# Fitting a nanobody to a tryptophan, a helix and a strand edge

A tryptophan juts from a helix on the [ribosomal protein bS18]-alanine N-acetyltransferase of Desulfobacter sp., with a beta strand nearby and lysines and arginines around it. This patch is the target site for a 121-residue nanobody. Every structure here, and every gain, loss or lack of change, is a computational estimate rather than a measurement.

Target sequence: MSNDNARNYAVRHHSPAKSKDIIGYICYRVFSDKMHILKVAVALEWRGKGIASWLINACLKRTVKIGVGAAFLEVRCSSISAVKLYLKLGFDIVEKRKNYYLNPKEDASVMTRTLKEES

Starting nanobody: QVQLVETGGGSVQAGDSLTLSCAASERISSDDPIGWYRQVPGKEREPVAALLGGGGGTNYADSVEGRFTISRDNAKNTMYLRMSSLKPEDTAVYYCAAGRGDDDDIIDLYWGQGTQVTVSS

A model of the two together, with the target as the first chain:
Amino acid sequence: MSNDNARNYAVRHHSPAKSKDIIGYICYRVFSDKMHILKVAVALEWRGKGIASWLINACLKRTVKIGVGAAFLEVRCSSISAVKLYLKLGFDIVEKRKNYYLNPKEDASVMTRTLKEES
Amino acid sequence: QVQLVETGGGSVQAGDSLTLSCAASERISSDDPIGWYRQVPGKEREPVAALLGGGGGTNYADSVEGRFTISRDNAKNTMYLRMSSLKPEDTAVYYCAAGRGDDDDIIDLYWGQGTQVTVSS
């Protein structure tokens, strides 16, 4: 049975004259040298500014250091912007899972990226 | 902790080129993301260019594609934005940004104070 093994990686905003706020995070798990991305969230006022790309790429680099060789995730097939983001980050669509999501009911695209290509 | 200082801004005419520099007070790893943003008064700060680090590639805003180039010089701990074929629409305050990951589960996003670029027609 799985217990609380979810992990988080976050982006904290710093500016010379401003507050320090968490503006985005990624929630994930690691099993058998694979990473399962569970959620990526960016604060509304920070969306469209490339924060998700920064966060995901940085998280992947950190997990390679602990032996992760692949990452995978599910997205709603209709989430065009999310799919484009992950494609740009080197993920590929490898599977479709029928009726994976509810409220509303929708298929998921399963996307993966191999991380262990370096010696 | 990390301080970023932009230089190279100024007033130029349409069609001119400028190169902005951003010096970091501490080492920024080639695996860490860097970027340039700009802000016109009354509008939200928008991304211009990013270098994601660690082989993650570059991203450019559609409005600057083919005209601007982001790069970094790790020996000088400095990043650059080379801007060519400048247009009046490029007039803005330009901010450099850098991420810095450490052993914690946080990447810290740092900003410079900005440098003004003004392009006259």

Residues are numbered sequentially along each chain, without an antibody scheme. At the start, the binder's CDR3 loop pairs with the backbone of target A10, R12 and H14. CDR1 touches the tryptophan, W54, CDR2 lies along the same helix, and the framework meets target K49. Each step modifies the working design, the best so far, and is compared with it.

## CDR3 between strand and helix

The first substitution, I to Y at position 106, is predicted to be helpful. The isoleucine touches only target R12, while the broader tyrosine also reaches A10 and I22 and makes a backbone hydrogen bond to Y9. The extra coverage may explain the gain, though the salt bridge to target R62 also shifts from binder D105 to D104. Y106 joins the working design.

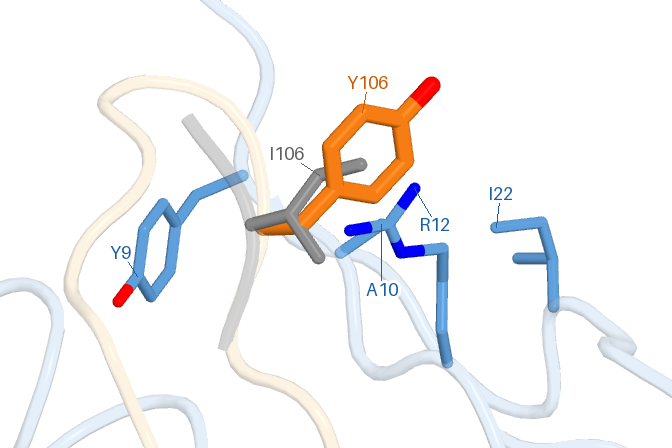
I to Y at position 106, with the old side chain gray, the new one orange, and target Y9, A10, R12 and I22 blue. Each close-up shows one of several predicted models, with close polar atoms joined by dashes; only those that persist from model to model count as bonds in the text.

G to F at position 101 is disfavored by the calculation. Glycine's backbone hydrogen bond to target R62 gives way to ring contacts with Y9, A58 and R62. Meanwhile, binder G55, D104 and Y106 lose backbone hydrogen bonds, suggesting that accommodating the ring costs more than it returns here. The glycine stays.

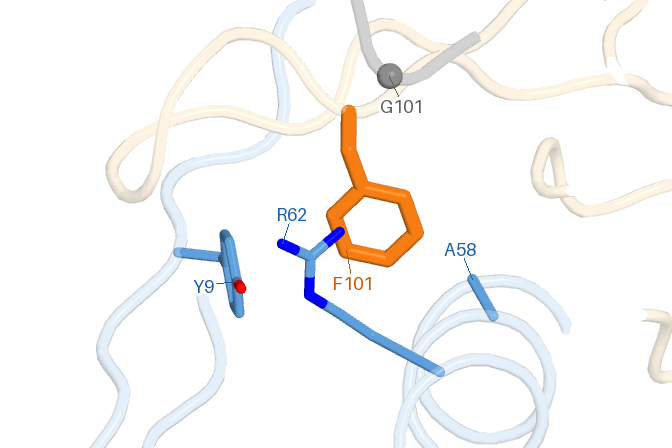
G to F at position 101 near target Y9, A58 and R62, with the old binder laid onto the new pose.

## The polar rim

Next come G to H at position 55 and Y to Q at position 110, whose joint predicted effect is strongly negative. Beforehand, G55 in CDR2 makes a backbone hydrogen bond to target E118, and Y110 in CDR3 rests against target H14. The variant cannot be placed reliably, so neither substitution can be singled out, and both are dropped.

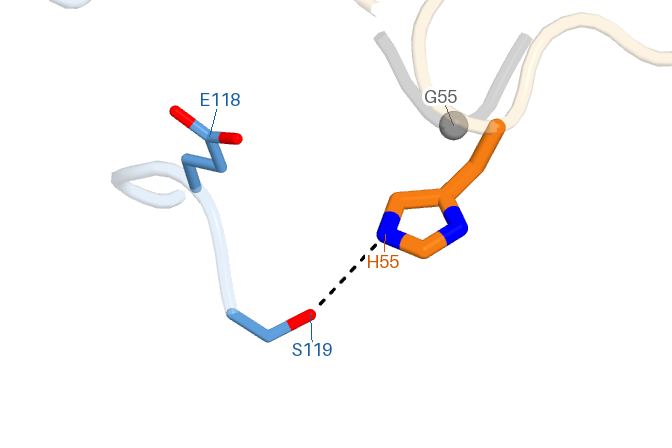
G to H at position 55, beside target E118 and S119.

D to H at position 108 is predicted to be very harmful. This CDR3 aspartate lies against target R12 and H14, forming a salt bridge with the first and a hydrogen bond with the second. Histidine yields no trustworthy binding geometry, plausibly because it removes the negative charge facing the arginine. D108 remains.

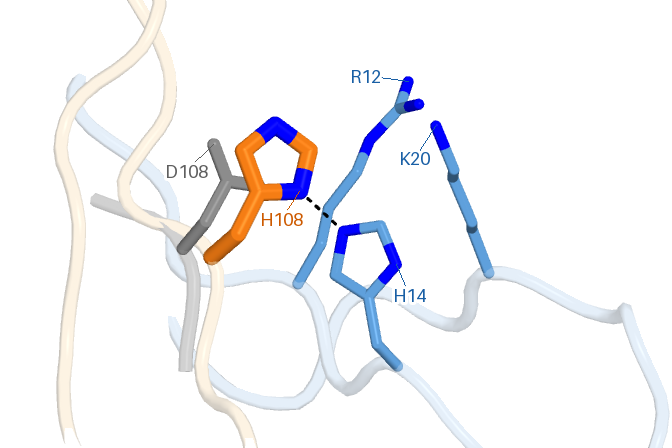
D to H at position 108, with target R12, H14 and K20.

The calculation disfavors D to L at position 31, in CDR1. The aspartate touches target K61 and pairs with the charge of K65, a pairing leucine cannot offer. That is a likely cause, although the variant's placement is too uncertain to confirm it. The working design keeps D31.

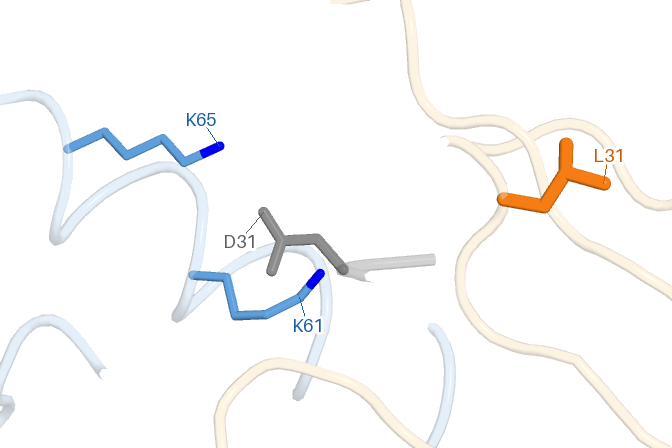
D to L at position 31 near target K61 and K65, with the variant laid onto the earlier design's pose.

## Around the tryptophan

For G to L at position 99, in CDR3, the predicted effect is positive. Glycine scarcely reaches target W54, whereas leucine lays a hydrophobic side chain against the ring. Binder A50 now meets W54 too, I107 reaches target L55, and W111 pairs with the backbone of target H14. This fuller packing apparently outweighs lost polar contacts with target N57 and R62, and L99 is carried forward.

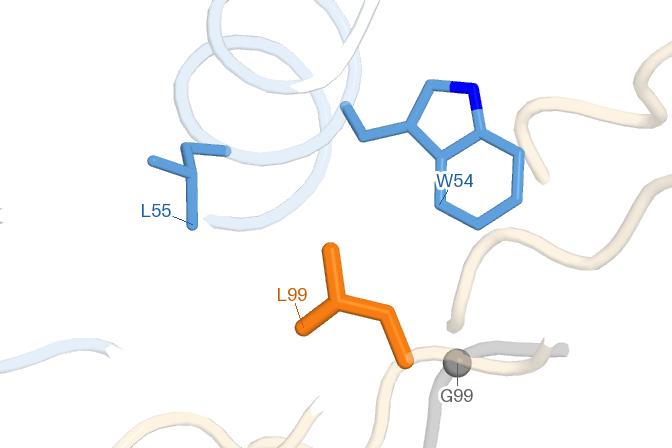
G to L at position 99, beside target W54 and L55.

I to L at position 34 is predicted to be harmful and is set aside. Either side chain at this CDR1 position only grazes target W54, so the contacts do not explain the loss.

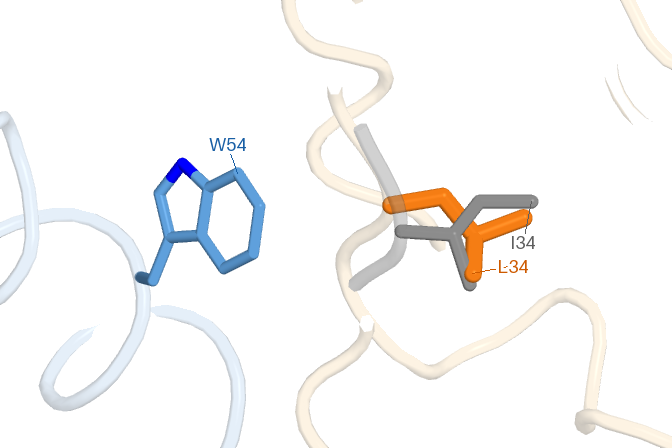
I to L at position 34, with target W54.

## Along the helix

G to E at position 53, in CDR2, comes out neutral in the calculation. Both residues make only glancing contact with target N57 and K61. Binder D31 gains a salt bridge to that lysine while G54 loses its hydrogen bond to it, perhaps an even trade. G53 stays.

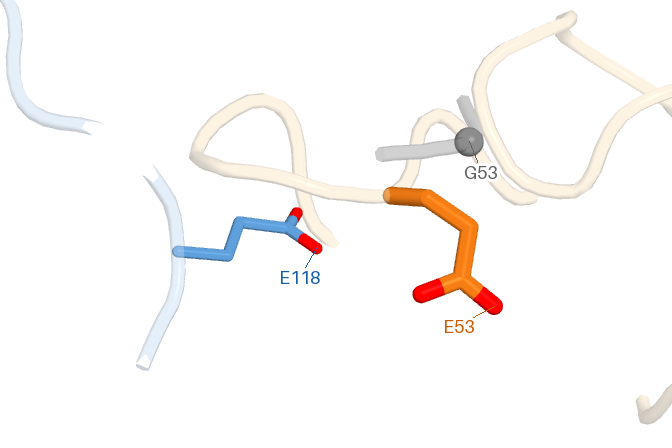
G to E at position 53, with target E118.

G to F at position 101, now tried with L99 present, is strongly favored by the calculation. In place of glycine's hydrogen bond to target R62, the ring nestles among Y9, A58, C59 and R62, and this time nothing is lost elsewhere. L99 is the only sequence difference from the earlier attempt, so it probably helps seat the loop for the ring. A substitution's value can depend on its neighbors. F101 is adopted.

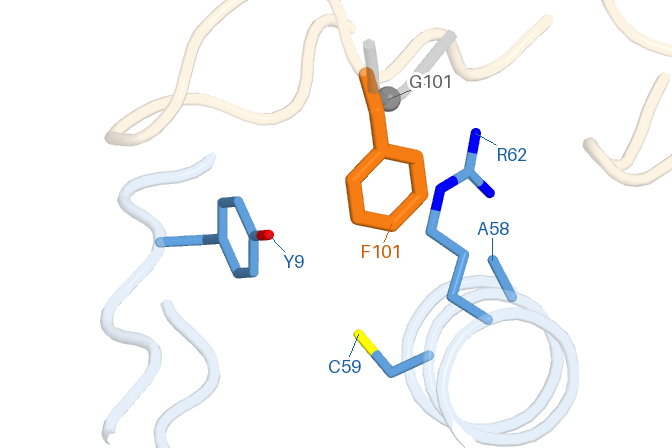
G to F at position 101, among target Y9, A58, C59 and R62.

D to G at position 104 is predicted to be harmless, with no real gain. The CDR3 aspartate merely brushes target N8 and Y9, and glycine still brushes Y9, so there seems little to lose. Binder D102 picks up a salt bridge to target R12, but the working design is unchanged.

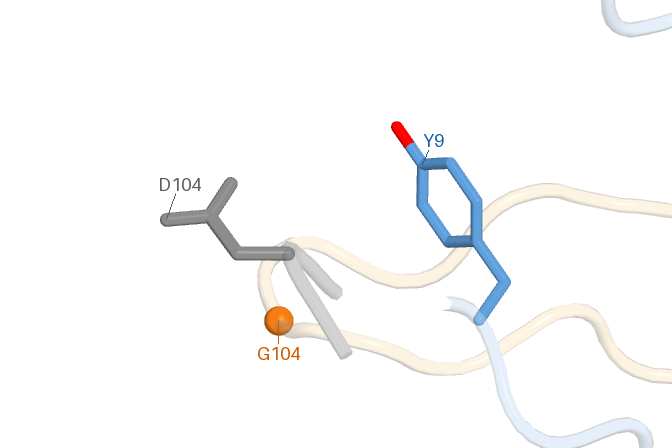
D to G at position 104, near target Y9.

In CDR2, L to F at position 52 has a negative predicted effect. Leucine's backbone hydrogen bond to target N57 is replaced by ring contacts across W54, N57, A58 and K61. However, binder A50 loses touch with the tryptophan and G54 loses its bond to the lysine, so the ring may be displacing its neighbors. This variant is not kept.

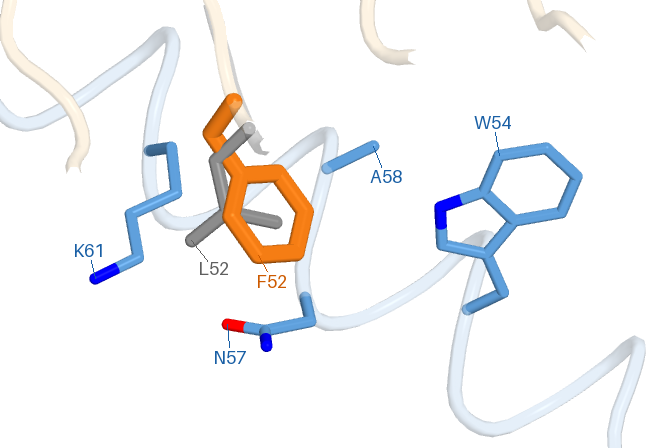
L to F at position 52 near target W54, N57, A58 and K61, with the old binder laid onto the new pose.

Combining L to F at position 52 with D to G at position 103 is predicted to be helpful. F52 now confines itself to target W54 and N57, and binder A50 keeps its contact. Position 103 in CDR3 hardly touches the target before or after, so glycine may act through loop flexibility or the removal of charge. It makes the difference alongside F52 but is never tested alone. Both substitutions enter the working design.

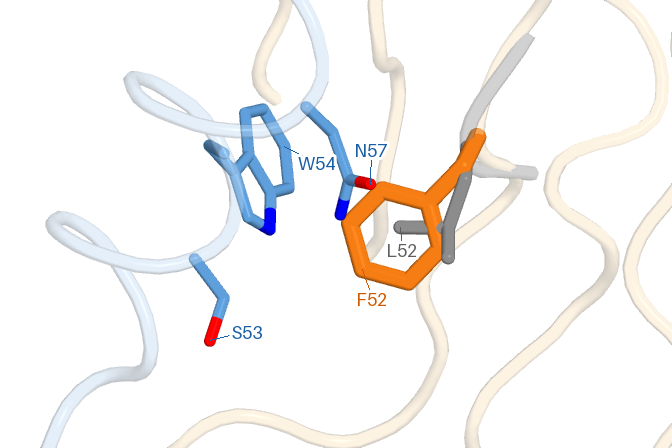
L to F at position 52, with target S53, W54 and N57.

## The strand edge and the loops beside it

L to E at position 109 is heavily disfavored by the calculation. This CDR3 residue keeps its backbone pairing with target R12 and H14, and glutamate even adds a hydrogen bond to H13. But leucine's contact with target I51 disappears, as do those of binder L99 with L55 and W111 with W46. A charge seems poorly suited to this hydrophobic cluster, and L109 stays.

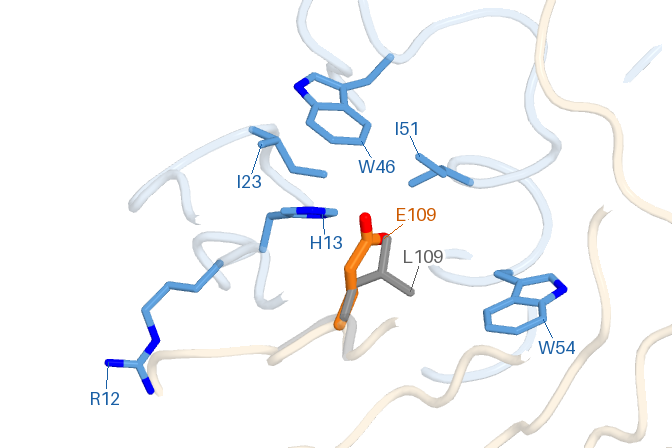
L to E at position 109, among target R12, H13, I23, W46, I51 and W54.

Together, G to D at position 54 and Y to F at position 106 are predicted to be harmful. Binder G54 skims target K61 and E118, while the aspartate finds no lasting partner. Phenylalanine lacks tyrosine's hydroxyl but retains its contacts with target A10 and R12. These small differences do not reveal which substitution is responsible, and neither is kept.

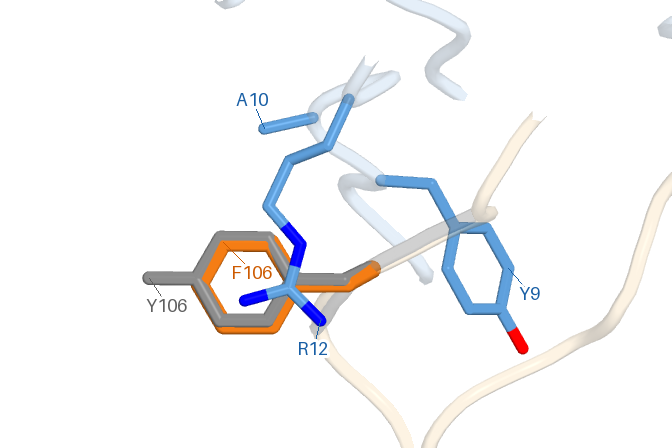
Y to F at position 106, beside target Y9, A10 and R12.

The predicted effect of P to V at position 33 with F to P at position 101 is strongly negative. Valine preserves the CDR1 contacts with target W54 and A58. At 101, proline touches only target R62, giving up Y9, A58 and C59, and binder W111 also leaves target W46. Losing the aromatic ring is the likelier cause, though this step does not isolate it. The pair is discarded.

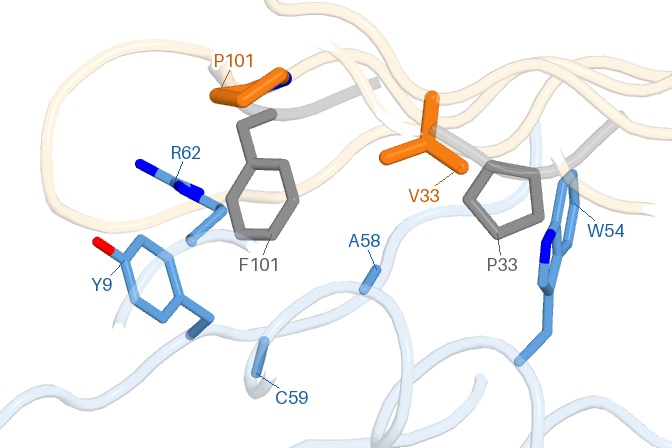
F to P at position 101 and P to V at position 33, with target Y9, W54, A58, C59 and R62.

The calculation is indifferent to G to I at position 54. Glycine's faint contacts with target K61 and E118 become a backbone hydrogen bond to K61, but the added side chain appears to find nothing to pack against. The binder keeps its glycine.

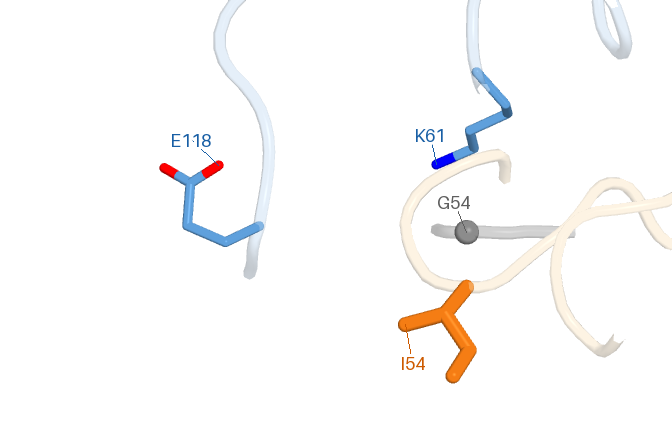
G to I at position 54, near target K61 and E118.

Y to L at position 110 is predicted to make little difference. Leucine largely gives up tyrosine's contact with target H14, while binder L109 gains one with target W46, which may compensate. The ring seems dispensable, but Y110 remains.

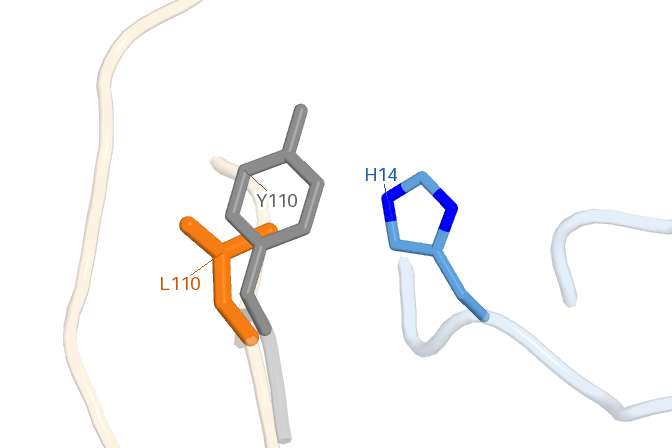
Y to L at position 110, beside target H14.

G to I at position 35 plus I to R at position 107 is predicted to be very harmful. G35 in CDR1 lies just within reach of target W54, while I107 pairs with the backbone of target A10 and R12 and tucks against Y9 and L55. No reliable complex emerges for the variant. Crowding at 35 or a buried charge at 107 could each be responsible, and both substitutions are rejected.

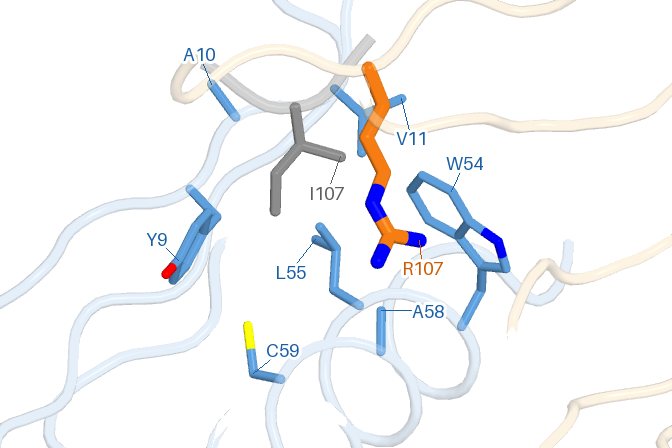
I to R at position 107, among target Y9, A10, V11, W54, L55, A58 and C59.

## What this target wants

The best design overall carries F52, L99, F101, G103 and Y106. The calculation strongly favors it over the start and models its interface with confidence.

Final nanobody: QVQLVETGGGSVQAGDSLTLSCAASERISSDDPIGWYRQVPGKEREPVAALFGGGGGTNYADSVEGRFTISRDNAKNTMYLRMSSLKPEDTAVYYCAALRFDGDDYIDLYWGQGTQVTVSS

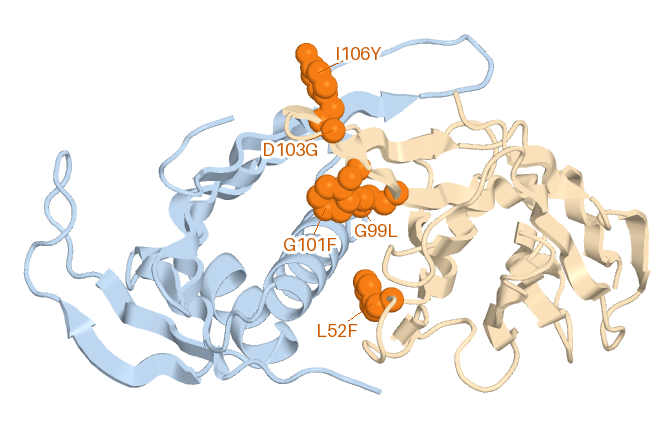
The whole final complex, with the target pale blue, the binder pale orange and side chains that differ from the start as orange spheres.

The predictions favor a CDR3 that pairs its backbone with target A10, R12 and H14 while filling the space between strand and helix with hydrophobic side chains. That means leucine at 99 against target W54 and, with it in place, phenylalanine at 101 between target Y9 and the helix. Binder I107 and L109 continue this surface, and tyrosine is preferred over isoleucine at 106. Phenylalanine at 52 is favored only in company with glycine at 103.

At the rim, the predictions favor keeping aspartates at 31 and 108, opposite target K65 and R12. Single substitutions at binder positions 53, 54, 104 and 110 change little. The things to avoid are removing those rim charges, placing a charge in the hydrophobic cluster, and adding bulk that costs neighboring residues more than it gains.